# Fitting a nanobody to a strand and loop of a UPF0235 protein

An exposed β-strand poses a mixed chemical problem. Its backbone offers hydrogen bonds that demand precise geometry, while its side chains can place greasy and charged groups close together. Our site, on the UPF0235 protein DRG39_03275 from a Deltaproteobacteria bacterium, spans several strands and a loop bearing histidine and phenylalanine. The binder is a nanobody, and a script chooses its edits. All structures and binding outcomes here come from a prediction model rather than from measurement.

Target sequence: MALLRVRVIPKASKQQIIREGDRVKIKLVSPPQDGRANKELKQLLSKRLKIPKSNIKIVSGEHFREKNISIHGLSLEEILERLG

Starting nanobody: QVQLQESGGGLVQPGGSLRLSCAASGRIGSNYVSSWFRQAPGKEREFVAVANWKEDITFYADSVQGRFTVSRDDAKNTVYLQMNSLKPEDTAVYYCAIEAYTSGGGPGYYWGQGTQVTVSA

Residues are numbered sequentially along each chain, not by an antibody scheme. The starting design is our first lead.

## 1. Val33→Asp, Gly108→Arg and Tyr109→Asn

Together, these edits are predicted to weaken binding sharply. In the lead, Val33 of CDR1 rests on the target's Ser60, while in CDR3, Tyr109 lies against the target's Phe64 and Gly108 grazes it. The variant has no reliable bound arrangement. Putting polar groups at these contacts may be costly, but no single edit can be blamed.

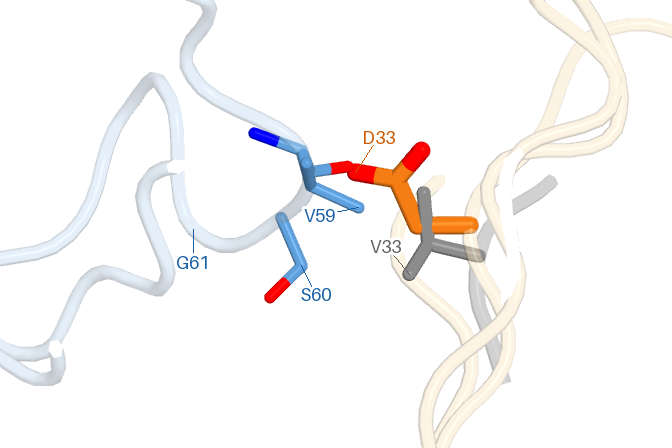
Val33→Asp near the target's Val59, Ser60 and Gly61, with the old side chain gray, the new one orange and target residues blue. Each close-up shows one of several predicted models, with close polar atoms joined by dashes; the text follows the consensus of the predictions, so the two can differ.

## 2. Tyr109→Glu

Relative to the current lead, predicted binding is about unchanged. Glutamate lies against the target's Phe64 as tyrosine does, perhaps using its methylene groups. The position apparently does not require an aromatic ring. The lead keeps tyrosine.

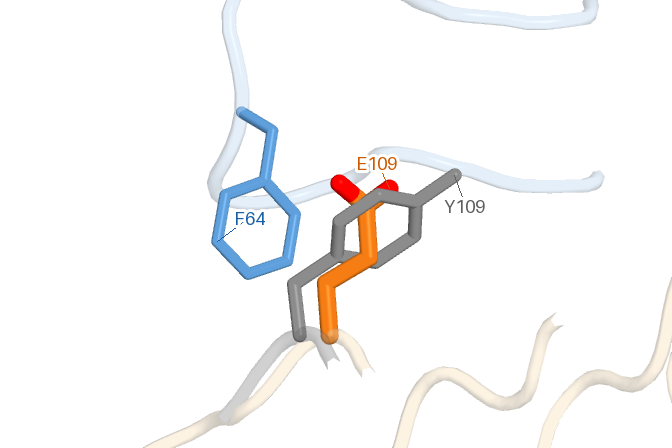
Tyr109→Glu beside the target's Phe64.

## 3. Val50→Leu

This variant is modelled to bind about as tightly as the current lead. In CDR2, valine touches the target's Val59, whereas the longer leucine meets the target's Asn68 instead. Trading one contact for another plausibly breaks even, and valine stays.

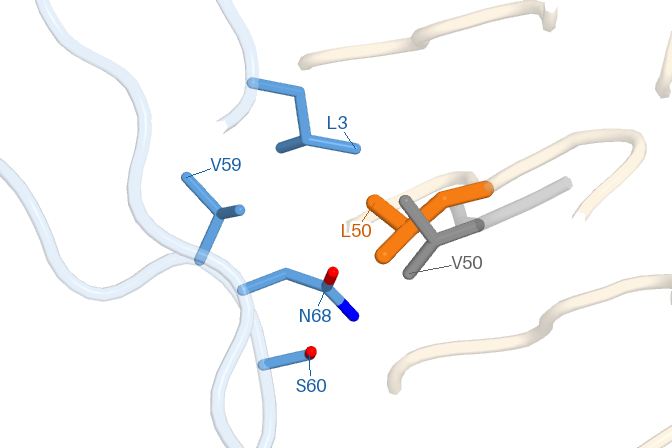
Val50→Leu among the target's Leu3, Val59, Ser60 and Asn68.

## 4. Asn52→Phe

I'd call this a heavy loss for predicted binding. Asn52, in CDR2, both nestles against the target's Val59 and hydrogen-bonds to its backbone. A phenyl ring cannot make that bond and needs more room, which may explain why the model cannot place this variant confidently.

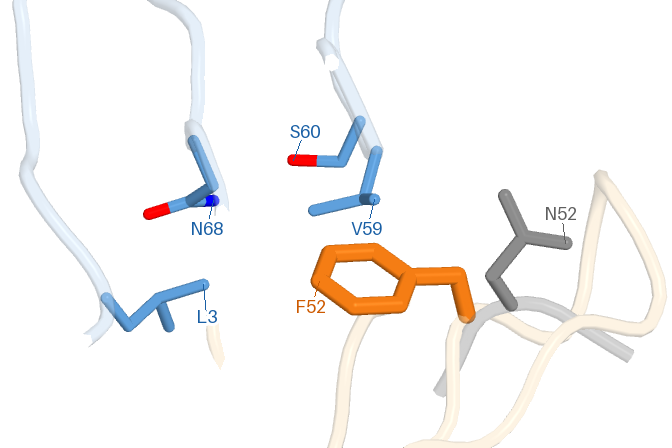
Asn52→Phe with the target's Leu3, Val59, Ser60 and Asn68.

## 5. Gly108→Met

Here the result is an expected affinity much like the current lead's. Methionine only brushes the target's Phe64, just as glycine does, so the added side chain seems to find little useful surface. Glycine remains.

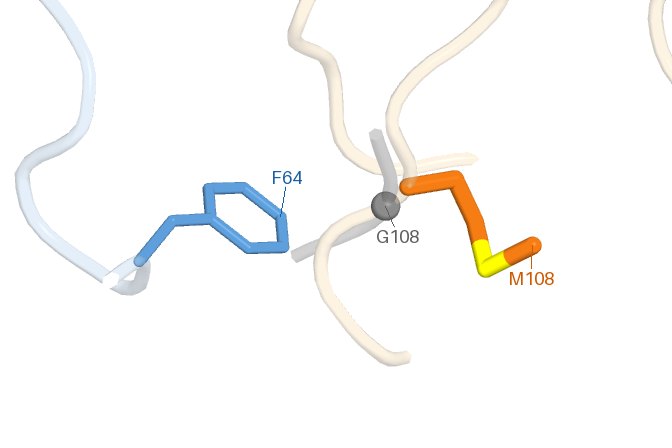
Gly108→Met near the target's Phe64.

## 6. Ile57→Leu, Phe59→Leu and Tyr101→Ser

The prediction suggests poorer binding. In CDR2, Leu57 keeps isoleucine's contact with the target's Val59 and adds Met1. The binder's Phe59 covers the target's Met1, Ala2, Leu3 and Ser70, but leucine there misses Ala2. In CDR3, Tyr101 leans on and hydrogen-bonds to the target's His63, while serine makes no lasting contact. Losing two rings is a plausible cause, though their effects cannot be separated.

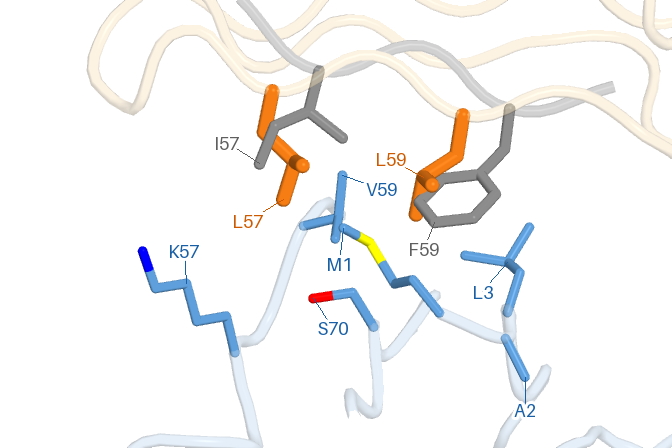
Phe59→Leu and Ile57→Leu facing the target's Met1, Ala2, Leu3, Lys57, Val59 and Ser70.

## 7. Asn52→Asp

This edit is computed to reduce affinity greatly. The lead's hydrogen bond to the target's Val59 backbone is at stake again, and again no dependable complex emerges. Aspartate is nearly the same size as asparagine, so bulk cannot be the whole story. It replaces the amide's hydrogen-bond donor with a negative charge, suggesting that the neutral amide itself matters.

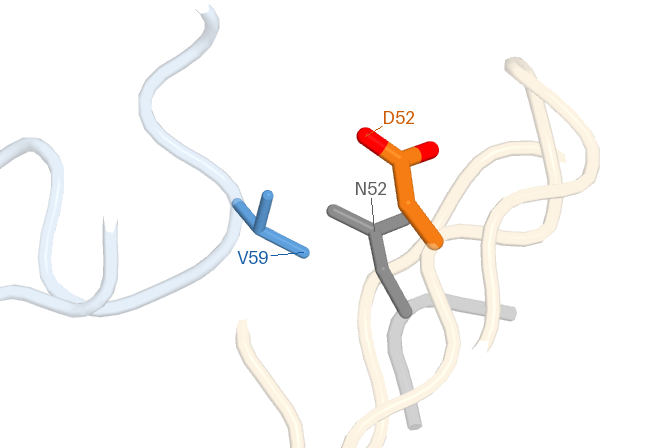
Asn52→Asp beside the target's Val59.

## 8. Tyr109→Arg

Against the current lead, predicted binding improves. Arginine retains the contact with the target's Phe64. Elsewhere in CDR3, Glu99 gains contact with the target's Ser60, but stops packing against Gly61 and loses its hydrogen bond to the Glu62 backbone.

Arginine's flat, positive end can pair well with an aromatic ring, something neither tyrosine nor glutamate offers as a charge interaction. That is an inference, since the contacts alone do not explain the gain. This variant becomes the current lead.

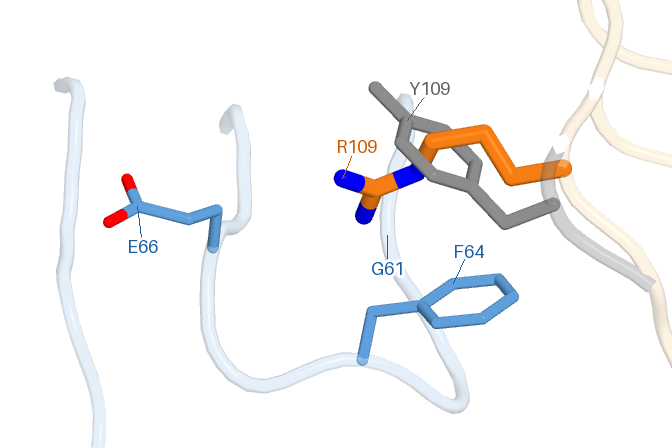
Tyr109→Arg with the target's Gly61, Phe64 and Glu66.

## 9. Gly108→His

This variant is expected to bind less tightly than the current lead. Histidine, like glycine and methionine, merely skims the target's Phe64. The contacts give no reason for the decline, and glycine stays.

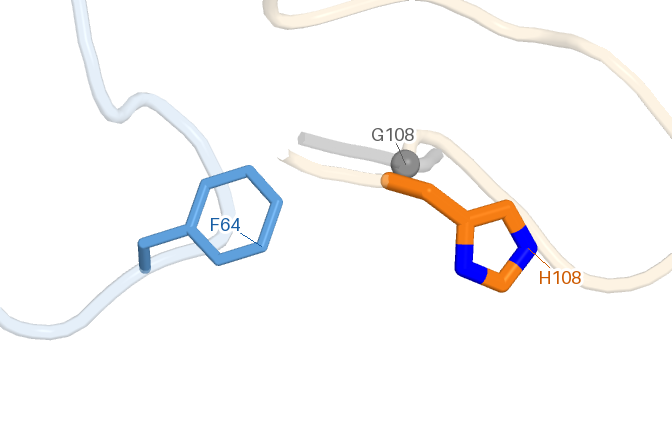
Gly108→His near the target's Phe64.

## 10. Val50→Ile, Asp56→Gly and Thr58→Ile

I'd count this CDR2 trio as a win for predicted binding. Ile50 reaches both Val59 and Asn68 on the target, where valine and leucine each manage only one. The binder's Glu99 also recovers its hydrogen bond to the target's Glu62 backbone.

Binder positions 56 and 58 make no steady target contact before or after. Ile50 therefore offers the most visible explanation, but the other edits could act through loop shape. All three enter the current lead.

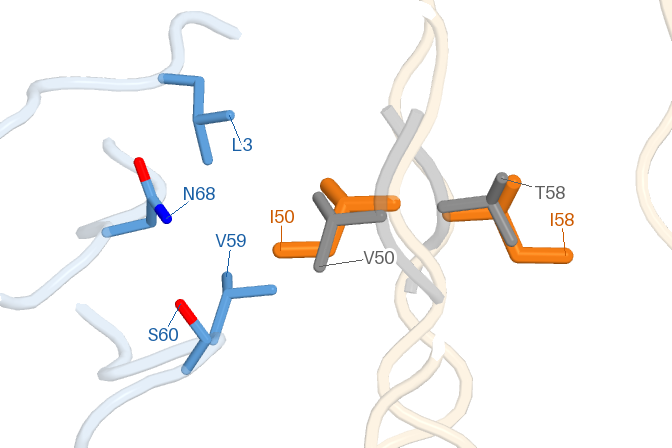
Val50→Ile and Thr58→Ile with the target's Leu3, Val59, Ser60 and Asn68.

## 11. Ile50→Thr, Glu55→Tyr and Tyr101→Asn

This combination yields a looser binder than the current lead, as modelled. The smaller, polar Thr50 loses the target's Asn68 and hardly reaches Val59. Asn101 gives up tyrosine's contact with the target's His63, and the binder's Glu99 loses its bond to the target's Glu62 backbone.

Meanwhile, Tyr55 in CDR2 settles against the target's Lys57, which Glu55 only grazes in the current lead. The losses seem to outweigh that added contact.

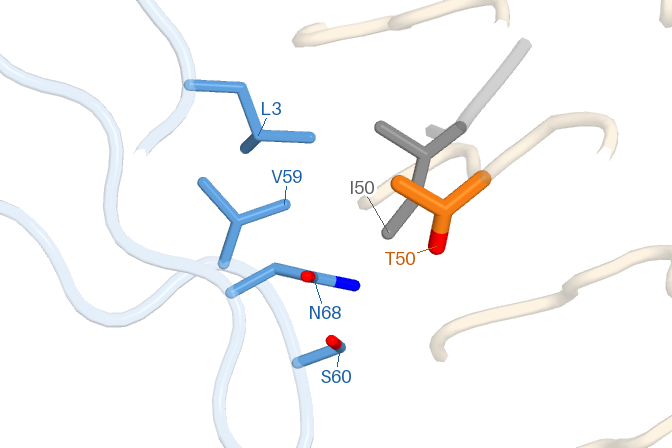
Ile50→Thr among the target's Leu3, Val59, Ser60 and Asn68.

## 12. Glu55→Leu

The calculation points to better binding. Glu55 forms a salt bridge with the target's Lys57 in the starting design, but that has faded to a glancing touch in the current lead. Leucine lies against the lysine, probably exploiting the hydrocarbon stretch beneath its charged tip. The binder's Arg109 also gains a hydrogen bond to the target's Glu66 backbone, which may contribute. Leu55 joins the current lead.

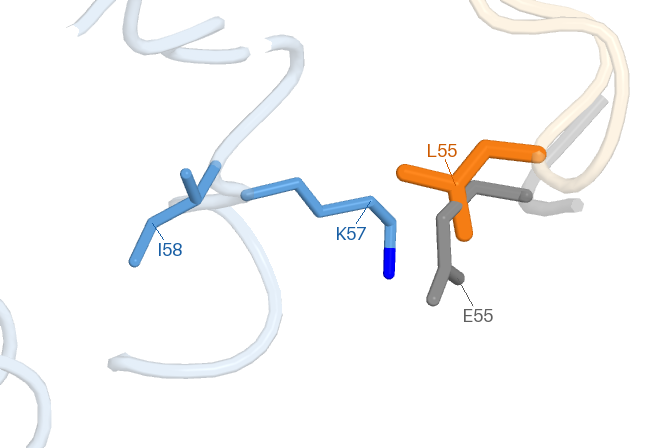
Glu55→Leu beside the target's Lys57 and Ile58.

## 13. Leu55→Phe, Ile57→Leu and Gly108→Arg

These edits are predicted to lower affinity steeply. Phe55 still meets the target's Lys57. The binder's Leu57 also keeps that partner, but exchanges the target's Val59 for Met1, and Arg108 makes no lasting contact.

Elsewhere, Glu99 leaves the target's Ser60 and Arg109 loses its bond to the target's Glu66 backbone. The interface appears to loosen in both CDR2 and CDR3, with no individual edit clearly responsible.

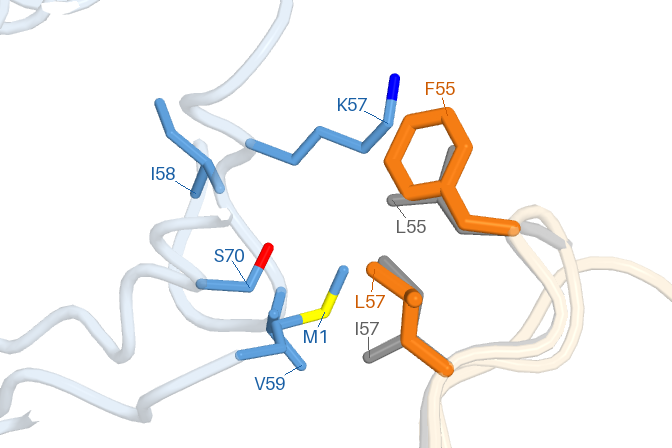
Ile57→Leu and Leu55→Phe facing the target's Met1, Lys57, Ile58, Val59 and Ser70.

## 14. Glu99→Tyr, Tyr101→Leu and Gly108→Met

Compared with the current lead, computed binding deteriorates badly. In the lead, Glu99 touches the target's Ser60 and Phe64 and hydrogen-bonds to the Gly61 backbone, while Tyr101 rests on His63 and Gly108 grazes Phe64. The variant finds no convincing placement. Met108 alone is tolerated in an earlier lead, so suspicion falls on the other two edits without singling out either.

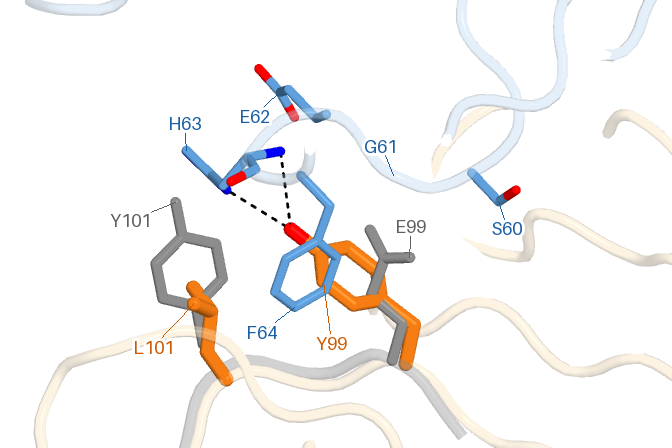
Glu99→Tyr and Tyr101→Leu along the target's Ser60, Gly61, Glu62, His63 and Phe64.

## 15. Ile57→Lys

This variant is modelled to bind far less tightly than the current lead. The binder's Ile57 sits against the target's Lys57 and Val59, whereas lysine only brushes the target's Met1, Lys57 and Ser70. Neighbors shift too: Ile50 loses the target's Val59, and the binder's Phe59 picks it up while losing Ala2. The edit likely disrupts a hydrophobic cluster and brings two positive charges close together.

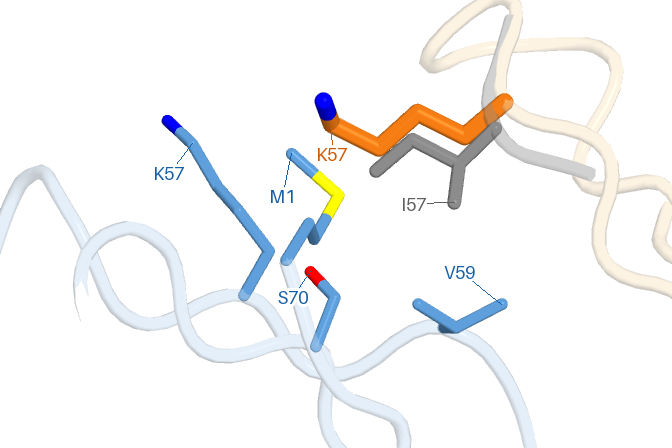
Ile57→Lys near the target's Met1, Lys57, Val59 and Ser70.

## 16. Asn52→Tyr

I'd call this a major setback for predicted binding. Asparagine's snug contact and backbone hydrogen bond with the target's Val59 give way to an uncertain complex. Tyrosine has a hydrogen-bond donor, but at the far end of a ring. Taken with phenylalanine and aspartate, this suggests a need for a short, neutral donor.

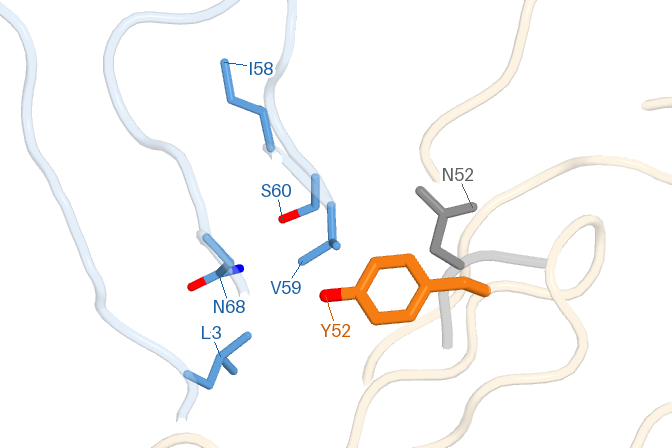
Asn52→Tyr with the target's Leu3, Ile58, Val59, Ser60 and Asn68.

## What this target wants

The best design is variant 12, carrying Val50→Ile, Glu55→Leu, Asp56→Gly, Thr58→Ile and Tyr109→Arg. It is predicted to bind far better than the starting nanobody, with a confidently modelled interface.

Final nanobody: QVQLQESGGGLVQPGGSLRLSCAASGRIGSNYVSSWFRQAPGKEREFVAIANWKLGIIFYADSVQGRFTVSRDDAKNTVYLQMNSLKPEDTAVYYCAIEAYTSGGGPGRYWGQGTQVTVSA

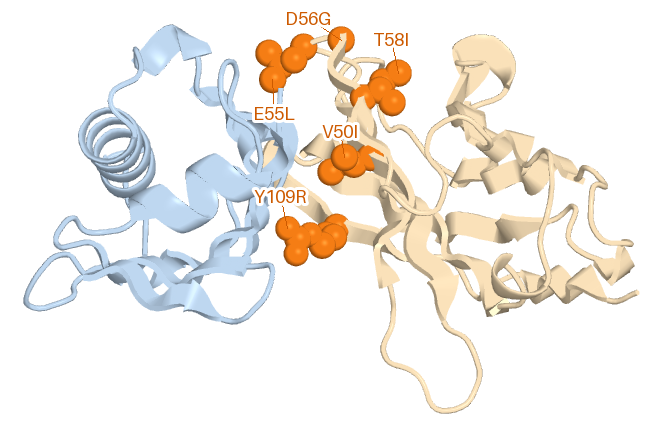
The whole final complex, with the target pale blue, the binder pale orange and side chains that differ from the start as orange spheres.

Along the target's Lys57–Val59 stretch, the predictions favor aliphatic side chains, namely the binder's Ile50, Leu55 and Ile57, together with Asn52 to hydrogen-bond to the backbone. The binder's Phe59 and framework Phe47 cover the target's Leu3, and Val33 meets Ser60, although none of these three is tested alone.

At the target's loop, the predictions favor Arg109 against Phe64. They also support keeping Glu99 bonded to the Gly61 backbone and Tyr101 beside Pro107 on His63, though positions 99 and 101 change only in combinations and Pro107 is never varied.

The clearest things to avoid are a ring or negative charge at binder position 52 and lysine at binder position 57. No larger side chain tried at position 108 brings a predicted benefit.